Designing a nanobody against a bacterial Cupin 2 domain-containing protein

A tyrosine, flanked by a tryptophan and an aspartate, sits in an acidic loop of the target, a bacterial Cupin 2 domain-containing protein. That loop and the neighbouring strands form the site addressed by a 118-residue nanobody, the binder.

Target sequence: MNIYDLPQLPLTEELVTNLLKNKNVRVERIISAGQTTDWYDQDETEFVILLQGNASLEFENKEVSLKQGETILINAHEKHRVSYTSSEPPCIWLCIFTK

Starting nanobody: QVQLVESGGGLVQPGGSLRLSCVASGFTVSEYQMNWFRQAPGKEREFVAGVTASEGRAYYADSVKGRFTVSRDDAKNTVYLQMNSLKPEDTGVYYCKRSRPFVSSGLWGQGTQVTVSS

The predicted pose of the binder on its target:
């Protein structure tokens, strides 16, 4: 697949595509367009690449803005939420979860 | 068909206890992060407690820490919320949600009403 191929718009909810899943690692493409999330506390360490769009993540003590091409590592048990995602263009996330 | 069904809500006096159940059908509960949310009248849903996928570690909102306990019974495909030392502020509809990182949508149950009043 082409990771930049968008689904038919508009999106009422995020679109998740599993790219790889085995016992050690899970890789997903996530497309969002204006959605934000609740707080999340996860067992997995997560490496995130924002391939397209603009977004913000909230952590307990900081807020991080991401622009196209920027990355962030979210360690296991770092409480976080997605606080902003652009709609035009939509955000394309590559998320790698490992234990 | 995938679904979540909450039960165990009711009317209780301050200081009392309730145990909520969330029974999952159509998927294995241990493969997902399972969260409890609550919604007071006129307010938005708020996170209460959750249990992580696989190892099942519990985590809590500050407002309920020390009073509520979340757990998961993999054999029954069920998530529980034990609520102790209940306060009027805990009143609301409690929802179970199958959650995941970076996605706001998810599978929600119908909710169960908890009312704490004298």
């Amino acid at each position: 697949m082409n990771i930049y191929d968008l689904p038919q718009l508009p999106l009422t909810e995020e679109l998740v595509t599993n790219l790889l899943k085995n016992k050690n690692v899970r890789v997903e493409r996530i497309i969002s367009a204006g959605q934000t999330t609740d707080w999340y506390d996860q067992d997995e360490t997560e490496f995130v690449i924002l391939l397209q769009g603009n977004a913000s993540l909230e952590f307990e003590n900081k807020e991080v803005s991401l622009k196209q091409g920027e990355t962030i590592l979210i360690n296991a048990h770092e409480k976080h939420r997605v606080s902003y995602t652009s709609s035009e263009p939509p955000c394309i996330w590559l998320c790698i979860f490992t234990k | 068909q995938v679904q979540l069904v909450e039960s165990g809500g009711g009317l209780v006096q301050p200081g009392g206890s309730l145990r909520l159940s969330c029974v999952a059908s159509g998927f294995t509960v241990s493969e997902y992060q399972m969260n409890w949310f609550r919604q007071a009248p006129g307010k938005e849903r708020e996170f209460v407690a959750g249990v992580t996928a696989s190892e099942g570690r519990a985590y809590y909102a500050d407002s309920v820490k020390g009073r509520f306990t979340v757990s998961r019974d993999d054999a029954k495909n069920t998530v529980y919320l034990q609520m102790n030392s209940l306060k009027p502020e805990d009143t609301g509809v409690y929802y179970c949600k199958r959650s995941r990182p970076f996605v706001s949508s998810g599978l929600w149950g119908q909710g169960t009403q908890v009312t704490v009043s004298s």

All structures and binding changes here come from a model's prediction of each variant's interface, not from measurement. Numbering runs sequentially along each chain and follows no antibody scheme. Each variant is built on the current lead, initially the starting nanobody, and compared with it.

1. Q: What does S99E+V103S do in the binder's CDR3? A: It is predicted to diminish binding sharply, and the starting design stays. Binder S99 originally rests against target Y40, and V103 against target E14, but the model cannot place the variant with confidence. A glutamate may be unwelcome beside the acidic loop, though the two replacements cannot be judged separately here.

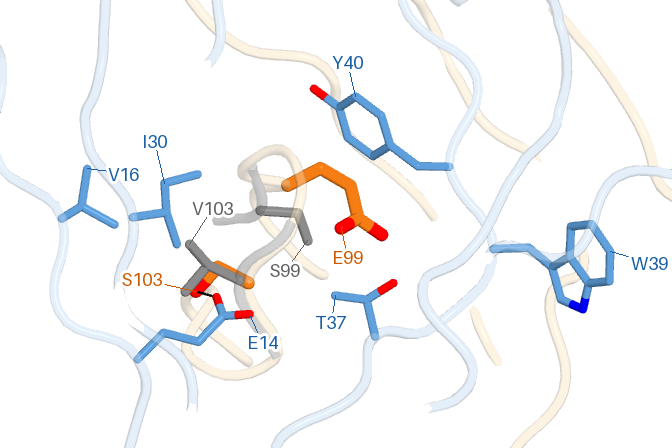
S99E+V103S near target E14, V16 and Y40, with old side chains in gray, new ones in orange and target residues in blue. The close-ups each come from a single predicted structure, whose polar contacts are dashed; the text follows the consensus of the predictions, so the two can differ.

2. Q: How does Y59L, in CDR2, fare? A: It is predicted to be helpful and becomes the current lead. The tyrosine has no consistent partner, whereas the leucine packs against target D41, perhaps because the smaller side chain fits better there. Binder E55 also gains contact with target D43, while binder P101 loses target Q42.

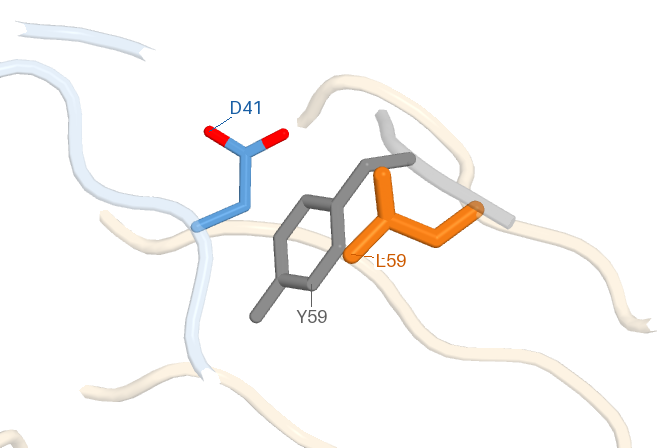
Y59L beside target D41.

3. Q: What follows from L59N at the same position? A: It is predicted to be harmless but no improvement, so leucine stays. The asparagine's amide hydrogen-bonds to target D41 and K79, which may roughly repay the lost leucine packing in this background.

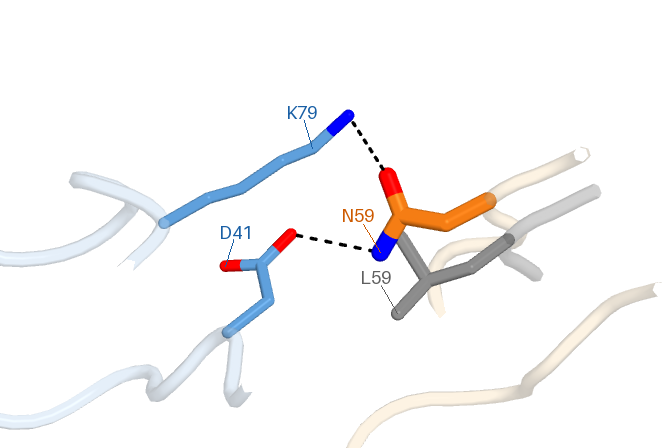
L59N with target D41 and K79.

4. Q: How does P101Y+F102K, in CDR3, compare? A: It underperforms in silico and is dropped. Binder F102 fills a largely hydrophobic pocket lined by target I30, E46, V48, L57, I74, V82, W93 and C95. The lysine forms a salt bridge with E46 but leaves V48, L57 and I74. Binder Y101 keeps the proline's contacts with target Y40 and F97, reaches H80 and hydrogen-bonds to E46. Binder S99 and S104 lose packing too, so either replacement may be unsettling the loop.

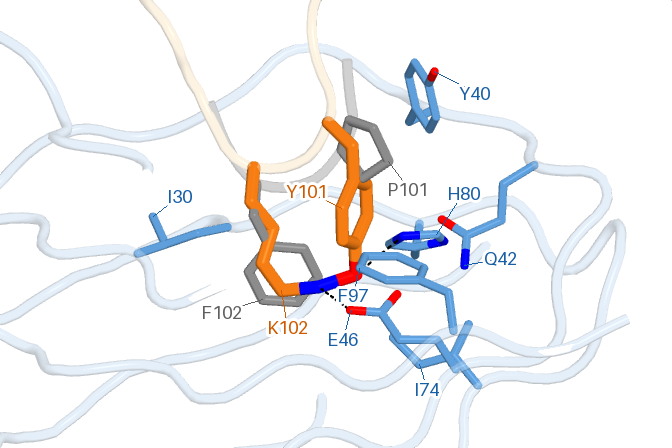
P101Y+F102K among target I30, Y40, E46, I74, H80 and F97.

5. Q: What does V103S do by itself? A: It is predicted to be harmful, and valine stays. The serine still touches target E14 and adds a hydrogen bond to it. However, binder S104 loses its packing on target T37, and S105 its hydrogen bond to target E13. The branched, nonpolar valine probably helps seat this stretch of CDR3.

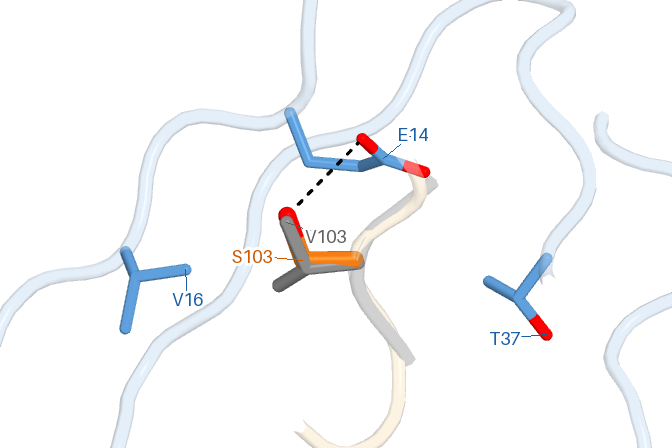
V103S with target E14, V16 and T37.

6. Q: What happens with S54T+K97M, in CDR2 and CDR3? A: Predicted binding falls steeply, and the lead is unchanged. Binder S54 only grazes target D43 and K99, and threonine finds no regular partner. Binder K97 has a salt bridge with target D38, which uncharged methionine cannot make. Removing a positive charge near an acidic loop is a plausible cost, but neither replacement is isolated.

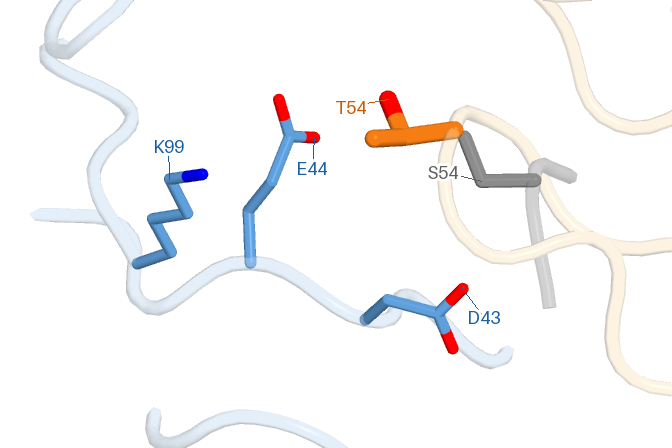
S54T near target D43, E44 and K99.

7. Q: What is the effect of T52H+F102K, in CDR2 and CDR3? A: The pair is predicted to diminish binding and is set aside. Binder H52 keeps the threonine's packing on target D41 and adds a hydrogen bond, but binder E55 and R57 lose contacts with target D43. Binder K102 again pairs with target E46 while leaving L57 and I74. Its presence here and in variant 4 makes the lysine a suspect, without proving it responsible.

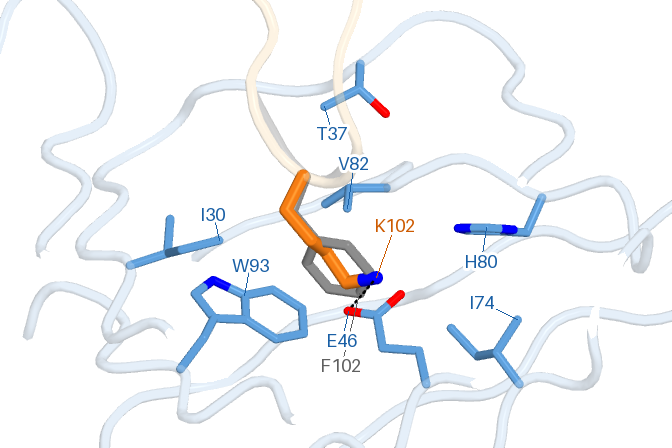
F102K among target I30, E46, I74, H80, V82 and W93.

8. Q: How does Q33L+R57Q, in CDR1 and CDR2, perform? A: It underperforms badly in silico and is not kept. Binder L33 still packs on target Y40 but cannot make the glutamine's hydrogen bond to the D41 backbone. Binder R57 forms salt bridges with target D41 and D43 and hydrogen-bonds to H77, whereas the shorter, neutral glutamine merely brushes H77. The bridge from binder K97 to target D38 also goes. Together, the replacements probably remove too much polar anchoring.

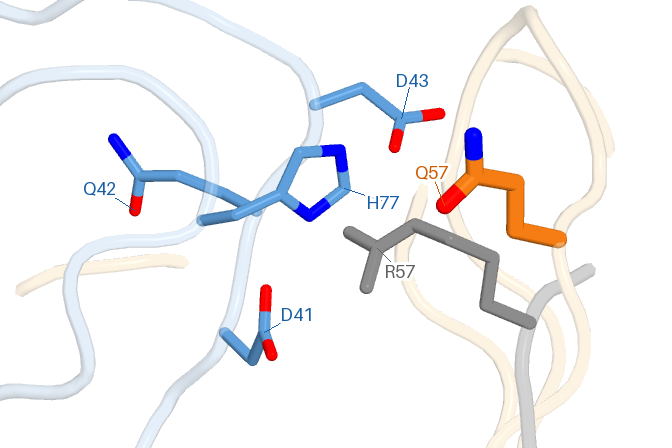
R57Q with target D41, Q42, D43 and H77.

9. Q: What does S105G change in CDR3? A: Predicted binding is essentially unchanged, and serine stays. Binder S105 hydrogen-bonds to target E13 and, through its backbone, to E14, while glycine hardly reaches either. These bonds apparently add little, perhaps because water can satisfy the same groups.

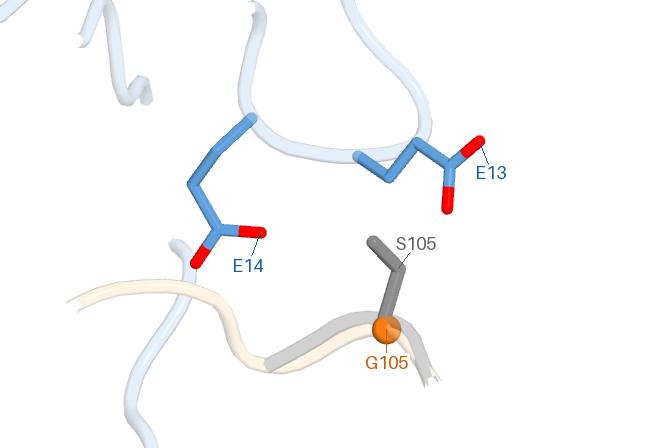
S105G beside target E13 and E14.

10. Q: Where does L59M, in CDR2, leave the design? A: It is predicted to boost binding and becomes the current lead. The leucine packs on target D41, while the methionine lies against target K79. Its longer, flexible side chain may suit the lysine's hydrocarbon stem. Nearby, a hydrogen bond from binder S54 to target D43 appears as binder E55 loses its packing there.

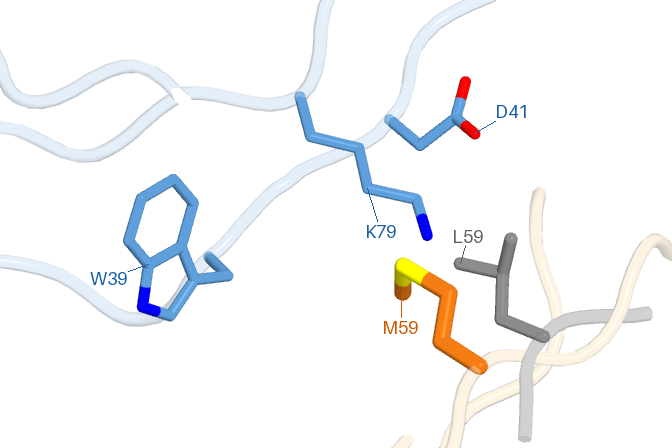
L59M with target W39, D41 and K79.

11. Q: What comes of A53G+F102E, in CDR2 and CDR3? A: It outperforms the current lead in silico, and both replacements are carried forward. Binder E102 gives up the phenylalanine's hydrophobic contacts and hydrogen-bonds to target H80, despite lying near the like-charged E46. Position 53 only skims target D43 before and after, but glycine may let CDR2 relax: binder T52 now bonds to the target D41 backbone, and the S54 backbone to D43. Binder V103 gains target V16, while binder K97 and S99 lose their bonds to target D38. The contacts do not fully explain the gain, and neither replacement can claim it alone.

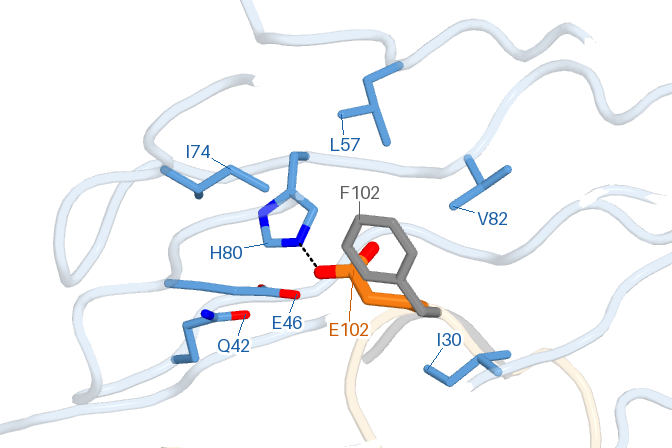
F102E among target I30, E46, L57, I74, H80 and V82.

12. Q: How does Y32F+M59N, in CDR1 and CDR2, fare? A: It is predicted to be very harmful, so the lead stands. Binder Y32 has only glancing contact with target Y40, and phenylalanine has no lasting contact. Binder M59 now packs on both target D41 and K79; asparagine hydrogen-bonds to both but packs only on D41. Binder Q33 and T52 lose their bonds to the backbone of target W39 and D41, respectively, suggesting a shifted fit along the loop.

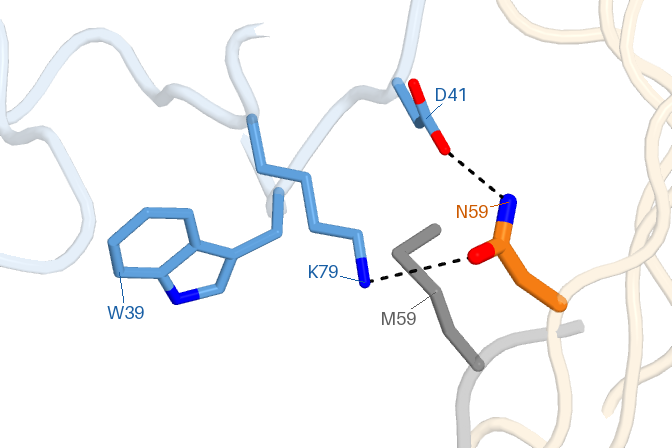
M59N with target W39, D41 and K79.

13. Q: What does R100L+E102V do in CDR3? A: It is predicted to diminish binding greatly and is discarded. In the lead, binder R100 packs on target V16 and forms a salt bridge with E28, while binder E102 bonds to target H80. Neither nonpolar replacement can make those polar links. The variant yields no reliable binding arrangement, so there are no new contacts to compare.

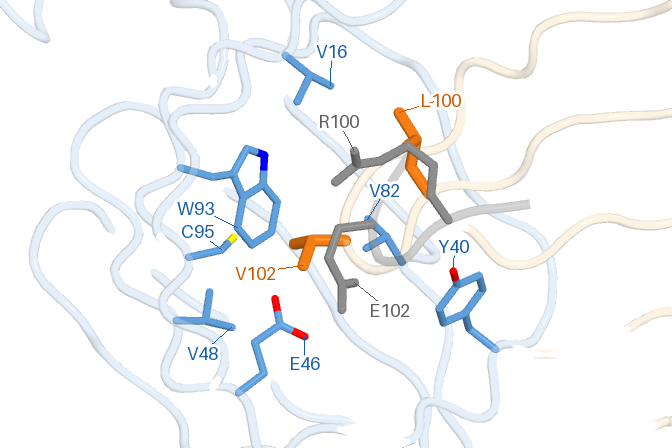
R100L+E102V among target V16, Y40, E46, V48, V82 and W93.

14. Q: And R100D on its own? A: It falls far below the current lead in silico, and arginine stays. The short aspartate loses target V16 and E28 and only just touches Y40. Although the arginine lies near the positive target R26, its reach and its pairing with E28 seem to matter more. A restored salt bridge between binder K97 and target D38 does not compensate.

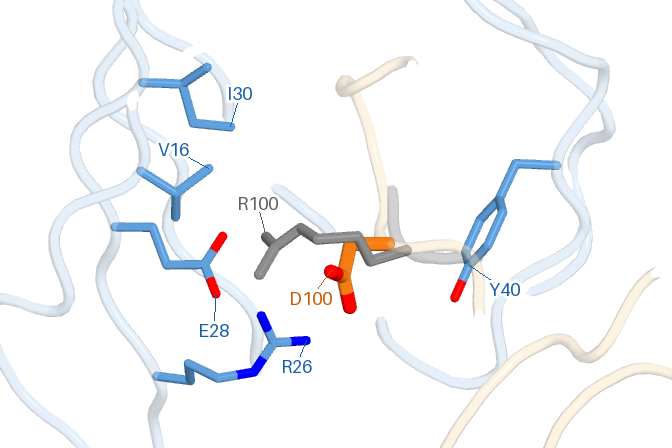
R100D with target V16, R26, E28, I30 and Y40.

15. Q: What is the result of S99L, in CDR3? A: It is predicted to be harmless, with no gain, so serine is retained. Both side chains pack on target Y40, suggesting room for a larger neutral residue. Binder K97 regains its bridge to target D38, while binder M59 loses its packing on target D41.

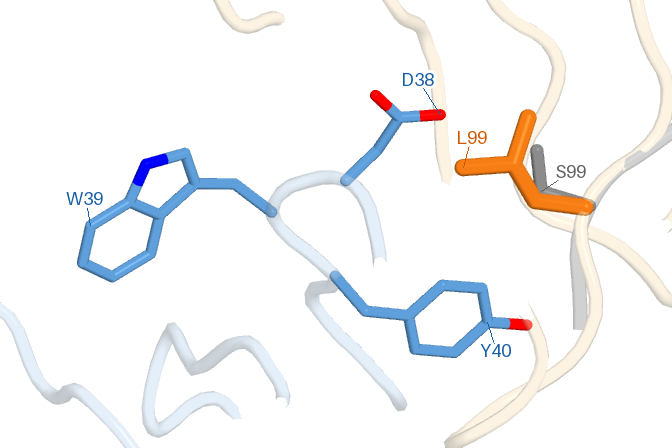
S99L beside target D38, W39 and Y40.

16. Q: What does M59N do without Y32F? A: It is predicted to diminish binding severely, and methionine stays. As in variant 12, asparagine trades packing on target K79 for hydrogen bonds to D41 and K79. Binder Q33 and T52 again lose bonds to the target backbone, while CDR2 gains bonds to target D43. This replacement is therefore enough to cause a large drop. Asparagine matches leucine in variant 3, so the cost probably reflects both methionine's advantage and the altered background.

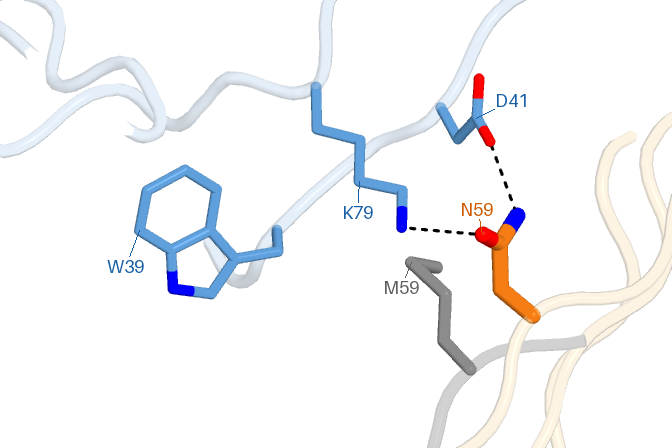
M59N with target W39, D41 and K79.

17. Q: How does V103S behave in the current lead? A: It is predicted to be strongly harmful, and valine is kept. Binder V103 now packs on target E14, V16 and I30, while serine keeps only E14, with an added hydrogen bond. Binder S104 again loses target T37, and binder T52 and R57 lose bonds to target D41 and D43, respectively. The valine's broader hydrophobic seat may explain why the loss exceeds that in variant 5.

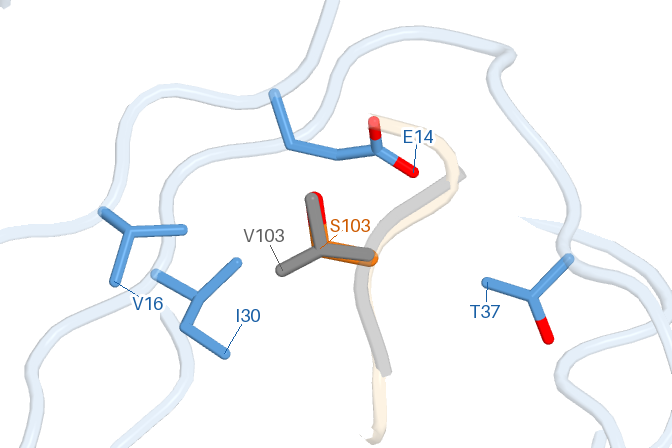
V103S with target E14, V16, I30 and T37.

The best design overall is variant 11, which carries A53G+Y59M+F102E relative to the start. It far outperforms the starting nanobody in silico, and its interface is predicted with confidence.

Final nanobody: QVQLVESGGGLVQPGGSLRLSCVASGFTVSEYQMNWFRQAPGKEREFVAGVTGSEGRAMYADSVKGRFTVSRDDAKNTVYLQMNSLKPEDTGVYYCKRSRPEVSSGLWGQGTQVTVSS

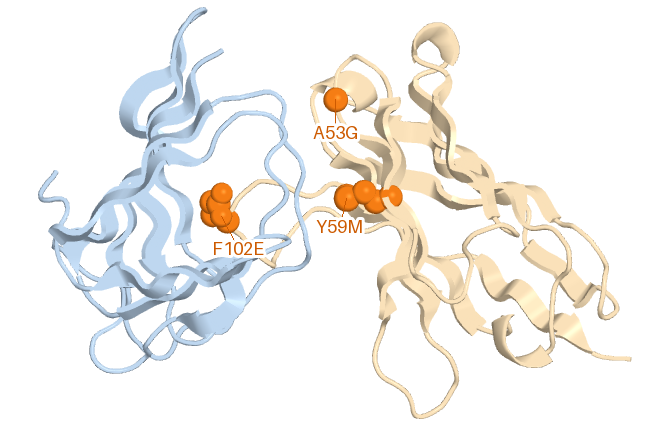
The whole final complex, with the target pale blue, the binder pale orange and the side chains that differ from the start as orange spheres.

What does this target want from a binder? On its strands, the predictions favor a long, positive side chain at binder position 100, arginine reaching target E28, and a nonpolar one at 103, valine covering target V16 and I30. Along the acidic loop they favor methionine at binder 59, against target D41 and K79. They also support keeping binder Q33 for the loop's backbone and R57 for target D41, D43 and H77, although those two are only replaced together. Glutamate at binder 102, bonded to target H80, is favored in combination with glycine at 53, so the pocket need not hold an aromatic ring. Binder 99 tolerates leucine, and 105 glycine.

The predictions argue against aspartate at binder 100, serine at 103 and asparagine in place of M59. Lysine at 102 and loss of binder K97 also warrant caution, though that evidence comes only from paired replacements. At positions 59 and 103, the modelled interface does not reward trading nonpolar packing for extra hydrogen bonds.